The target is a phage tail protein from Dothideomycetes, possibly a single domain of it.

Target sequence: MSQKKKPSGASEIPILFTIGGSRHELFIISTASSYSDITSEIATLAASSPNCTESLSKYKKAGEEKVTEIKVKWAATARDAKIWPTSTILTEDNTEAVLMMIEKSGGLGRDVFEVRLEGQKGE

Starting nanobody, numbered sequentially along the chain: EVQLVESGGGVVQPGGSLRLSCVASRISLKGNAVAWYRQTPGNQRDWLATITSYGRTTYADSVKGRFTVSRDNAKNTVYLQMNSLRPEDTALYYCRDYSTDYWGQGTLVTVSS

Predicted starting complex, target first:
Amino acid sequence: MSQKKKPSGASEIPILFTIGGSRHELFIISTASSYSDITSEIATLAASSPNCTESLSKYKKAGEEKVTEIKVKWAATARDAKIWPTSTILTEDNTEAVLMMIEKSGGLGRDVFEVRLEGQKGE
Amino acid sequence: EVQLVESGGGVVQPGGSLRLSCVASRISLKGNAVAWYRQTPGNQRDWLATITSYGRTTYADSVKGRFTVSRDNAKNTVYLQMNSLRPEDTALYYCRDYSTDYWGQGTLVTVSS
Repeated sequence: MSQKKKPSGASEIPILFTIGGSRHELFIISTASSYSDITSEIATLAASSPNCTESLSKYKKAGEEKVTEIKVKWAATARDAKIWPTSTILTEDNTEAVLMMIEKSGGLGRDVFEVRLEGQKGE
Repeated sequence: EVQLVESGGGVVQPGGSLRLSCVASRISLKGNAVAWYRQTPGNQRDWLATITSYGRTTYADSVKGRFTVSRDNAKNTVYLQMNSLRPEDTALYYCRDYSTDYWGQGTLVTVSS
């Protein structure tokens, strides 16, 4: 470790999130990201990404859709299903441990964030 | 009671600059993502910029290259530096703390000759 710019052990990991089965986006987070960082970036992408929005006359609600839940869907191929749950709810308290576990499992976007938004429209 | 207070708004000519401040009380902004929005009458709030707890910034295309968000955790303050202002930047500007979902009261920016 020769750098002091980031916390020790911080790295960047790619994450796929989904909303309602069809809306989705990939983004890069740091293992030092807070829950607030993650929810804010997801809310922004949900309002702006072509993979999360439908063009047409309907209004986009940039930044108005609140993330109410993030469920981490654990990839089954790398984990003992008798021990690991299929999913974990991301919270302020467990964010660091969850991100470290994702990074240590290869960090290749195999674990997915399943997201709920307040007042979300149909898929 | 948690409060976010925006300041630094005013009247400026096109091409001018302003720096807005968002100061929090009764909560710490340290560790939180904070965003700036603006609103014109009769329209919804438009997202402009976000700064993460560790200082990464993102911007809407409409302001990228002209606006810069920054934070000073010691002063519990987030800033929006606005350069190359245009008449369409005229709006009420709000900050938002994502962890508590609080909004400020807004500060008015008017860009006119």

All structures and effects described here are predictions from a structural model, and none has been verified by experiment.

The first round makes the substitution p.Ser99Thr in the binder's CDR3, and predicted binding is about the same. Threonine keeps the hydroxyl and adds a methyl group, but neither version can be placed reliably on the target. The starting nanobody remains the template, the best design so far and the one on which the next substitution is made.

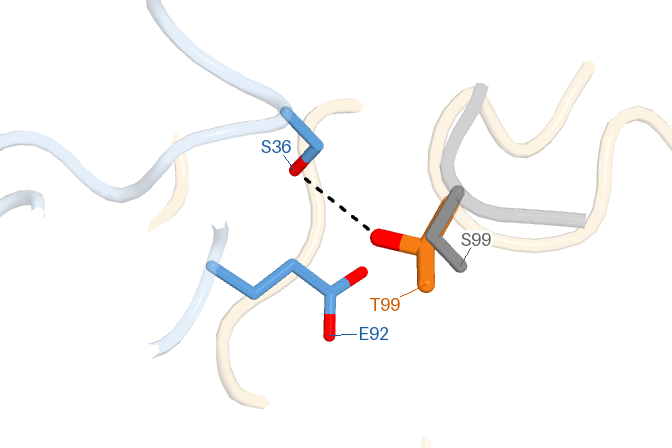
Close-up of p.Ser99Thr with target Ser36 and Glu92, showing the old side chain in gray, the new one in orange and target residues in blue. Each close-up shows one of several predicted models, with close polar atoms joined by dashes; a bond that most other predictions lack is treated as absent in the text.

Round 2 tries p.Tyr98Leu, also in CDR3, and the variant is predicted to bind worse. A branched hydrocarbon replaces an aromatic ring and its hydroxyl. With no dependable pose before or after, the decline cannot be traced to a contact. The template keeps Tyr98.

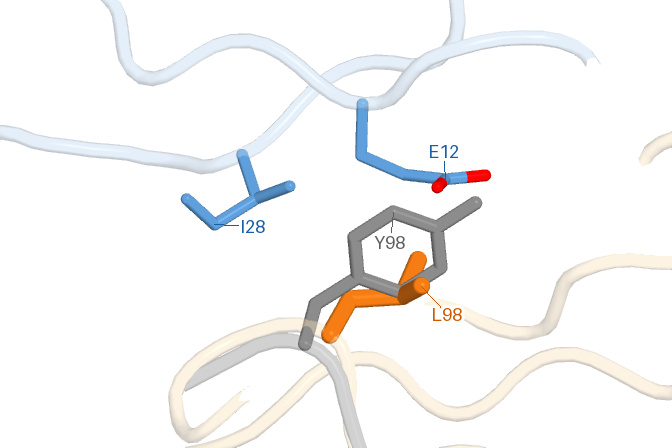
The p.Tyr98Leu substitution with target Glu12 and Ile28, the old binder laid onto the new pose.

With p.Tyr98Gln and p.Ser99His together in round 3, the nanobody is predicted to bind worse. The pair removes a ring from one CDR3 position and adds one at the next. The pose is still uncertain and the two effects cannot be separated, so both are dropped.

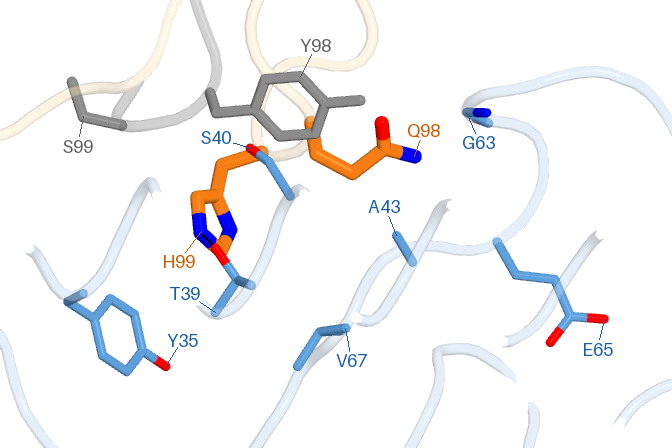
Close-up of p.Tyr98Gln and p.Ser99His with target residues including Thr39, Ser40 and Ala43.

Round 4 combines p.Ala33Gly and p.Val34Met in CDR1, leaving predicted binding essentially unchanged. Glycine loosens the backbone and methionine brings a longer hydrophobic side chain, yet no clear binding mode emerges. Neither is carried forward.

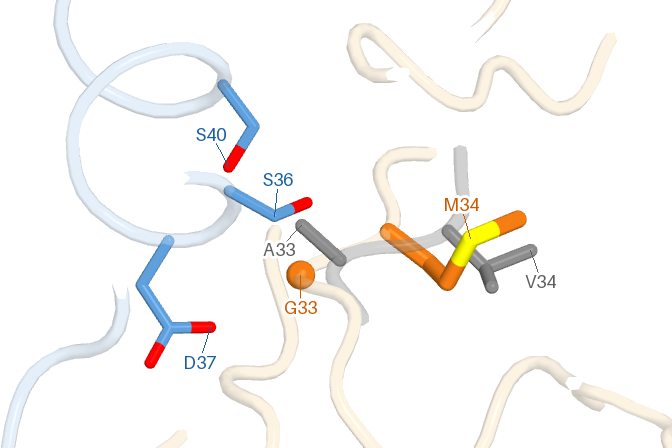
Close-up of p.Ala33Gly and p.Val34Met with target Ser36, Asp37 and Ser40.

Round 5 introduces p.Asp101Trp in CDR3, and this design is predicted to bind better. The aspartate version had no settled position, whereas Trp101 rests against Thr39 and Ala43 on a target helix and Lys66 and Val67 in a target loop. These residues offer methyl groups and the hydrocarbon stem of a lysine, a suitable surface for a broad indole ring. Covering it probably anchors the nanobody. The Trp101 design becomes the template.

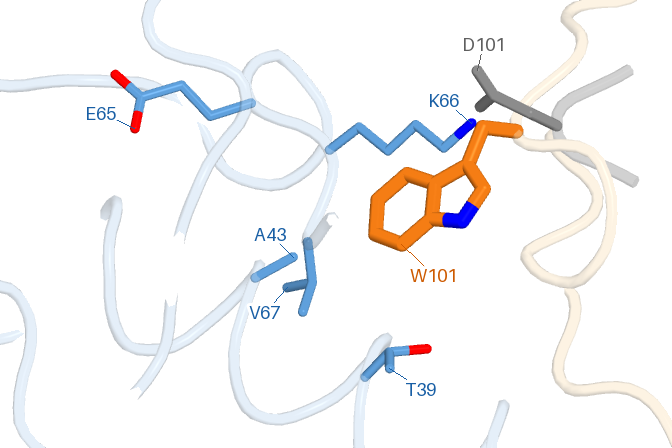
Close-up of p.Asp101Trp with target Thr39, Ala43, Glu65, Lys66 and Val67.

In round 6, p.Ser53Ile in CDR2 and p.Ser99Ala in CDR3 give a variant predicted to bind far worse. In the template, Ser53 hydrogen-bonds to target Asp37 through both backbone and side chain, while Ser99 only grazes target Ser36. Both hydroxyls are now gone, and the pose becomes unreliable. Putting a bulky hydrophobic group beside a carboxylate is the likelier cause, although the pair does not isolate it. Both serines stay.

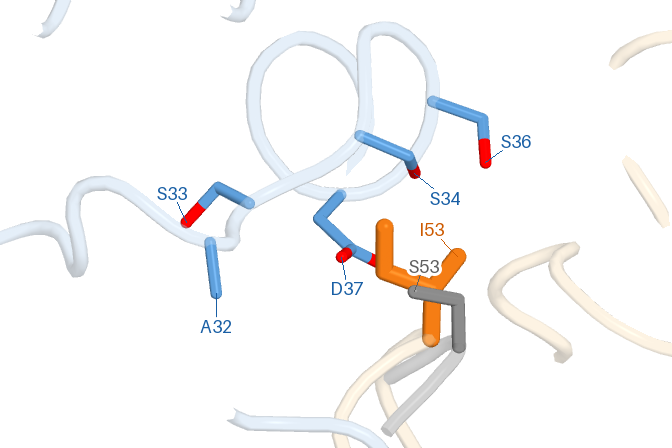
The p.Ser53Ile variant laid onto the earlier pose, with target residues including Ser34, Ser36 and Asp37.

Round 7 tests p.Tyr98His, with no appreciable change in predicted binding. Tyr98 lies against Ser40 on the target helix. His98 keeps that packing, adds a hydrogen bond to Ser40 and makes a backbone hydrogen bond with target Ser36. Meanwhile, binder Trp101 loses its contact with target Val67, so gains and losses may cancel. The template retains Tyr98.

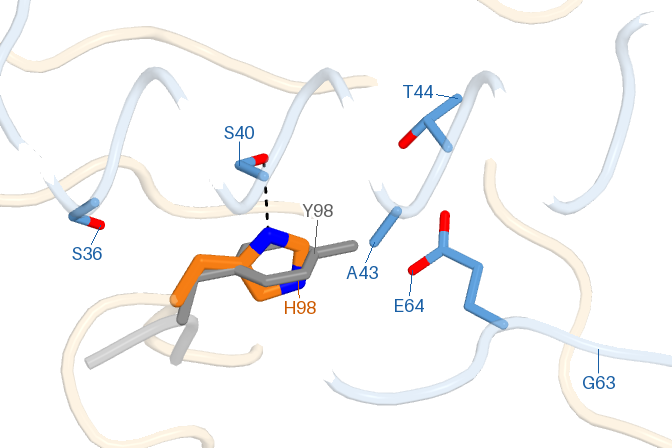
Close-up of p.Tyr98His with target residues including Ser36, Ser40 and Glu64.

Round 8 pairs p.Tyr54His in CDR2 with p.Trp101Asp, and the result is predicted to bind much worse. Tyr54 had been spread across target Lys4, Ser30, Ser33 and Asp37, and Trp101 across the patch between helix and loop. With both large rings replaced, the model cannot place the binder with confidence. Undoing Trp101 could be enough to explain this, so the effect of His54 is unknown. Neither is kept.

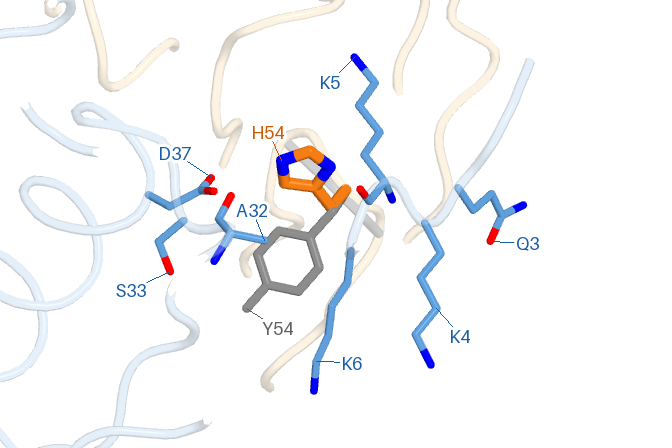
The p.Tyr54His variant laid onto the earlier pose, with target residues including Lys4, Ser33 and Asp37.

After p.Asn32His in CDR1, the substitution of round 9, the nanobody is predicted to bind about as well as the template. Asn32 just reaches target Ser36. Histidine brushes both Ser36 and Asp37, and binder Ser99 gains a hydrogen bond to Ser36. An extra hydrogen bond may be worth little when it replaces one made to water. The template is unchanged.

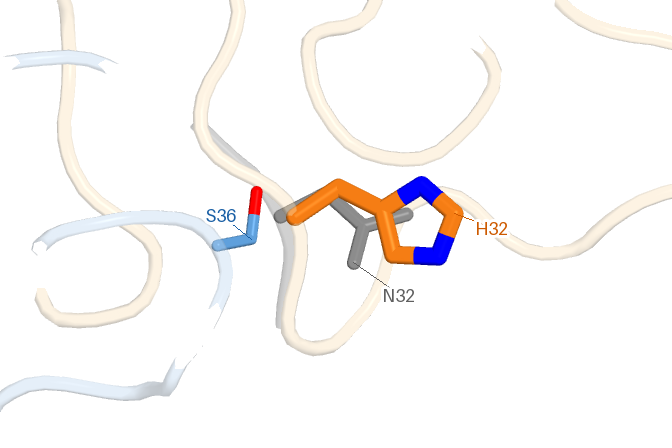
Close-up of p.Asn32His with target Ser36.

Round 10 brings p.Tyr98Arg, which is predicted to bind far worse. The tyrosine's packing against target Ser40 gives way to an uncertain pose. A long, flexible, charged side chain seems a poor substitute for a flat ring on this part of the helix, and it is discarded.

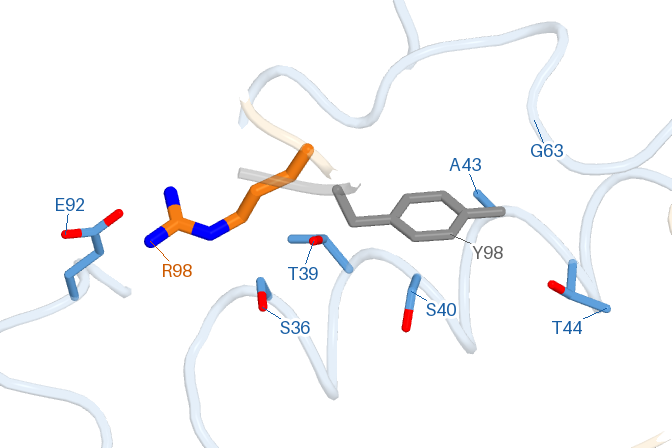
The p.Tyr98Arg variant laid onto the earlier pose, with target residues including Ser36, Ser40 and Thr44.

Round 11 repeats p.Tyr98Leu, now with Trp101 present, and the variant is predicted to bind much worse. The ring on target Ser40 is again lost, along with any trustworthy pose. Since histidine is tolerated while leucine and arginine are not, position 98 appears to need an aromatic ring with a polar group. Tyr98 stays in the template.

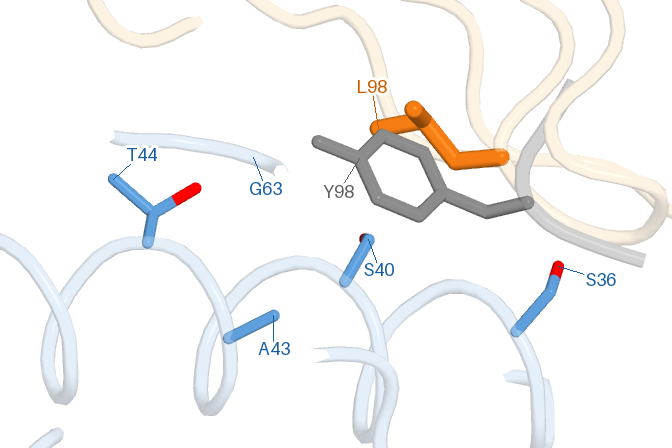
Close-up of p.Tyr98Leu with target residues including Ser36, Ser40 and Ala43.

The p.Thr50Ala variant of round 12 is predicted to bind worse. Thr50, in CDR2, makes only marginal contact with target Ser40, yet trimming it leaves the pose in doubt. So light a contact hardly explains the result, and the threonine may help to shape the binder's own surface. It is retained.

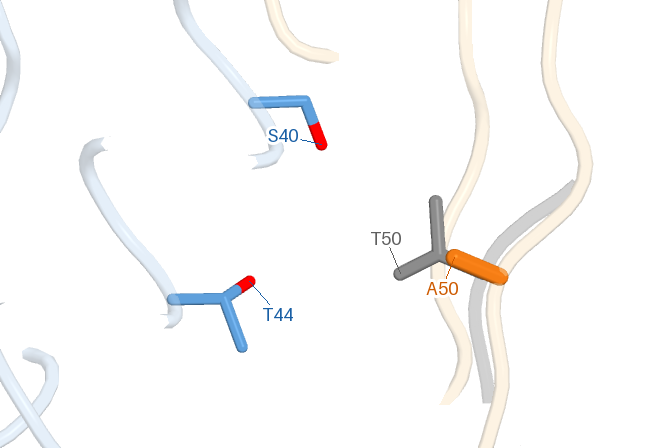
Close-up of p.Thr50Ala with target Ser40 and Thr44.

Round 13 makes p.Ser53Arg, and a far worse binder is predicted. Arginine could in principle pair with target Asp37, but the serine's hydrogen bonds to that residue are replaced by no dependable contact. Together with the isoleucine variant, this suggests a tight site where a small hydrogen-bond donor fits and larger side chains do not. The template keeps Ser53.

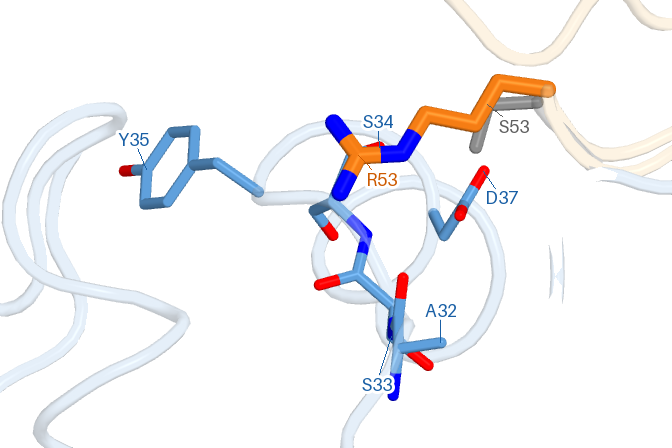
The p.Ser53Arg variant laid onto the earlier pose, with target residues including Ser33, Ser34 and Asp37.

With p.Trp101His in round 14, the nanobody is predicted to bind far worse. Tryptophan spans target Thr39, Ala43, Lys66 and Val67, while the histidine version has no well-defined placement. Imidazole is aromatic, but probably too small and polar to cover the same surface. It is not adopted.

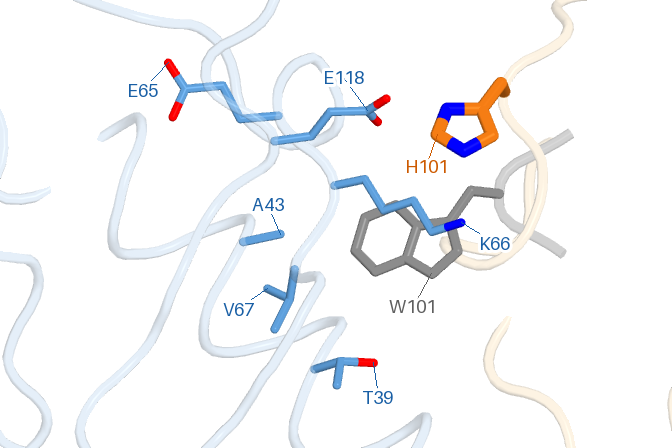
The p.Trp101His variant laid onto the earlier pose, with target residues including Thr39, Ala43, Lys66 and Val67.

Round 15 places p.Arg96Trp at the base of CDR3, and this design is predicted to bind much worse. Arg96 lightly touches Gly63 and Glu64 in the target loop, and with tryptophan the pose is no longer credible. The substitution removes a positive charge near a glutamate and inserts a rigid bulky ring, and either could be responsible. Arg96 remains.

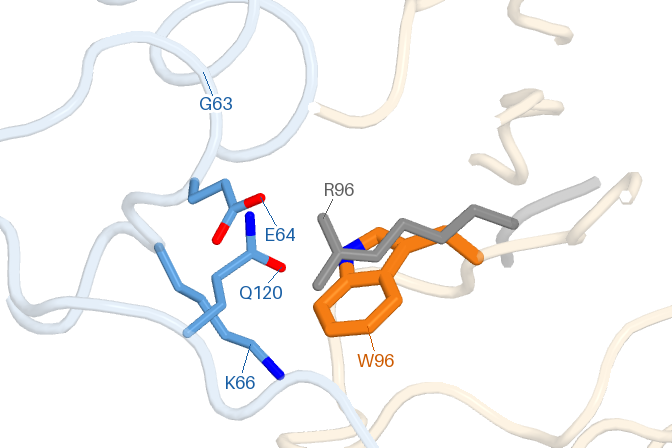
Close-up of p.Arg96Trp with target Gly63, Glu64, Lys66 and Gln120.

In round 16, p.Trp101Asn yields a nanobody predicted to bind far worse. The indole's packing against target Thr39, Ala43, Lys66 and Val67 is exchanged for a small amide and an unresolved pose. Aspartate, histidine and asparagine all fall short here, which points to a need for a large nonpolar surface. The template holds on to Trp101.

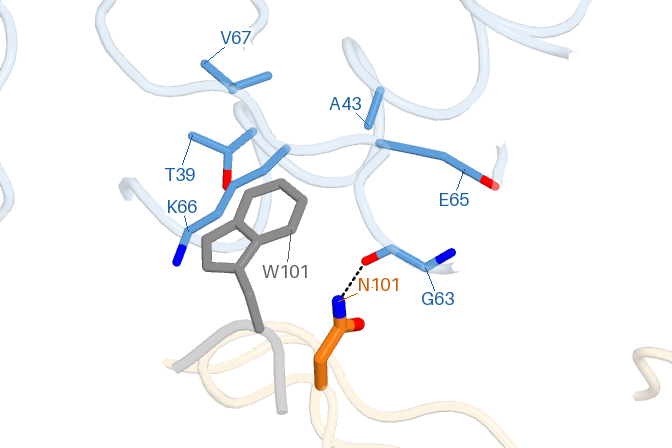
Close-up of p.Trp101Asn with target residues including Thr39, Ala43, Lys66 and Val67.

Round 17 tries p.Ser99Gly, and the variant is predicted to bind better. Serine and glycine both only skim target Ser36, so the contacts at this position do not account for the gain. Glycine allows backbone angles that other residues disfavor, and may let CDR3 settle more comfortably against the helix. This design, with Gly99 and Trp101, is the new template.

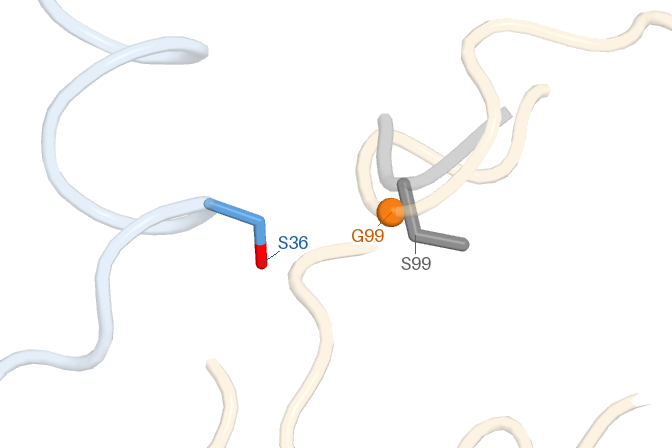
Close-up of p.Ser99Gly with target Ser36.

Round 18 applies p.Asn32His and p.Tyr98His together, and the combination is predicted to bind better. His32 stays in light contact with target Ser36 and Asp37, as the asparagine is in this template. His98 preserves the tyrosine's packing on target Ser40 and its hydrogen bond to target Glu64, while adding a hydrogen bond to Ser40 and a backbone one with Ser36. Binder Gly99 also gains a backbone hydrogen bond with Ser36, although Trp101 lets go of target Val67.

Each histidine made little difference alone when position 99 was serine. The gain may depend on their pairing or on Gly99, and cannot be assigned to either histidine. Both enter the template.

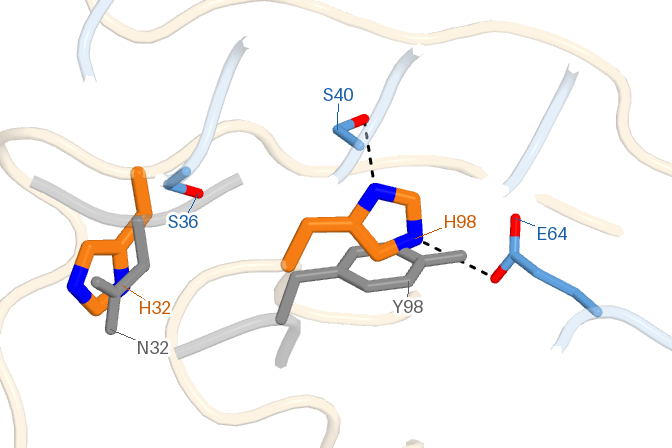
Close-up of p.Tyr98His and p.Asn32His with target Ser36, Ser40 and Glu64.

Round 19 combines p.His98Tyr and p.Trp101Asp, and the nanobody is predicted to bind far worse. Tyr98 still packs against target Ser40 and bonds to Glu64, but the hydrogen bonds from position 98 to Ser36 and Ser40 disappear, as does that from Gly99 to Ser36. Asp101 meets target Lys66 and forms a salt bridge, while giving up Thr39 and Ala43. The new charge pair apparently cannot make up for the combined losses. Neither substitution is kept.

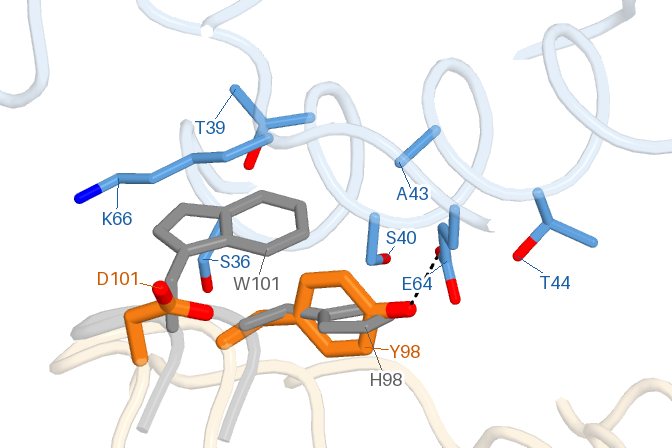
Close-up of p.His98Tyr and p.Trp101Asp with target residues including Ser36, Thr39, Ser40, Ala43 and Lys66.

The best design overall is the one from round 18, carrying p.Asn32His, p.Tyr98His, p.Ser99Gly and p.Asp101Trp. It is predicted to bind far better than the starting nanobody, with moderate confidence in the modelled interface.

Final sequence: EVQLVESGGGVVQPGGSLRLSCVASRISLKGHAVAWYRQTPGNQRDWLATITSYGRTTYADSVKGRFTVSRDNAKNTVYLQMNSLRPEDTALYYCRDHGTWYWGQGTLVTVSS

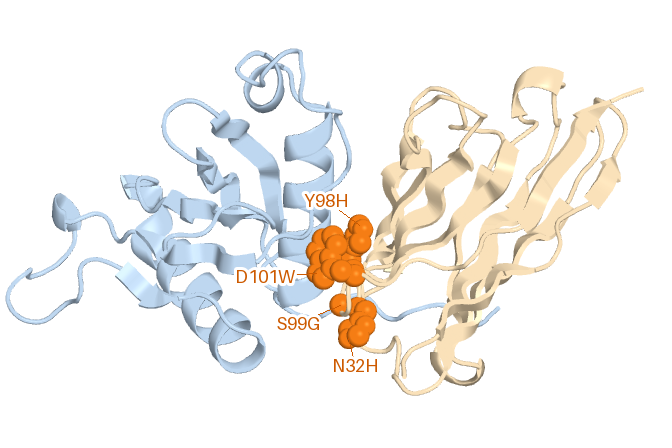
The whole final complex, with the target in pale blue, the binder in pale orange and side chains that differ from the start as orange spheres.

The predictions favor a binder that follows the target's helix from Ser36 to Thr44 and also reaches the loop bearing Glu64 and Lys66. The clearest preference is for a large, mostly nonpolar ring at binder position 101, where tryptophan covers target Thr39, Ala43 and Lys66. Position 98 favors a polar aromatic ring against target Ser40. Histidine does best there in the company of His32 and a flexible Gly99, with target Ser36 engaged through backbone hydrogen bonds.

In CDR2, the predictions favor a small hydroxyl-bearing residue at position 53 to bond with target Asp37, and threonine over alanine at position 50. Binder Tyr54 covers target Ser30, Ala32, Ser33 and Asp37, though it is never changed alone. The target's acidic residues find partners in binder Arg96, which forms a salt bridge with Glu64, and Arg56, which forms one with Glu41. Further contacts, whose importance is not isolated, are backbone hydrogen bonds from binder Gly31 and Ala33 to target Ser34 and Ser36, packing of binder Thr52 on Asp37, and the framework residues Tyr37 and Trp47 against target Glu64 and Thr44.

The predictions argue against smaller polar residues at binder position 101, non-aromatic ones at 98, bulky ones at 53 and tryptophan at 96. At this site, they favor side chains of fitting size and shape over a charge chosen only because the opposite charge lies nearby.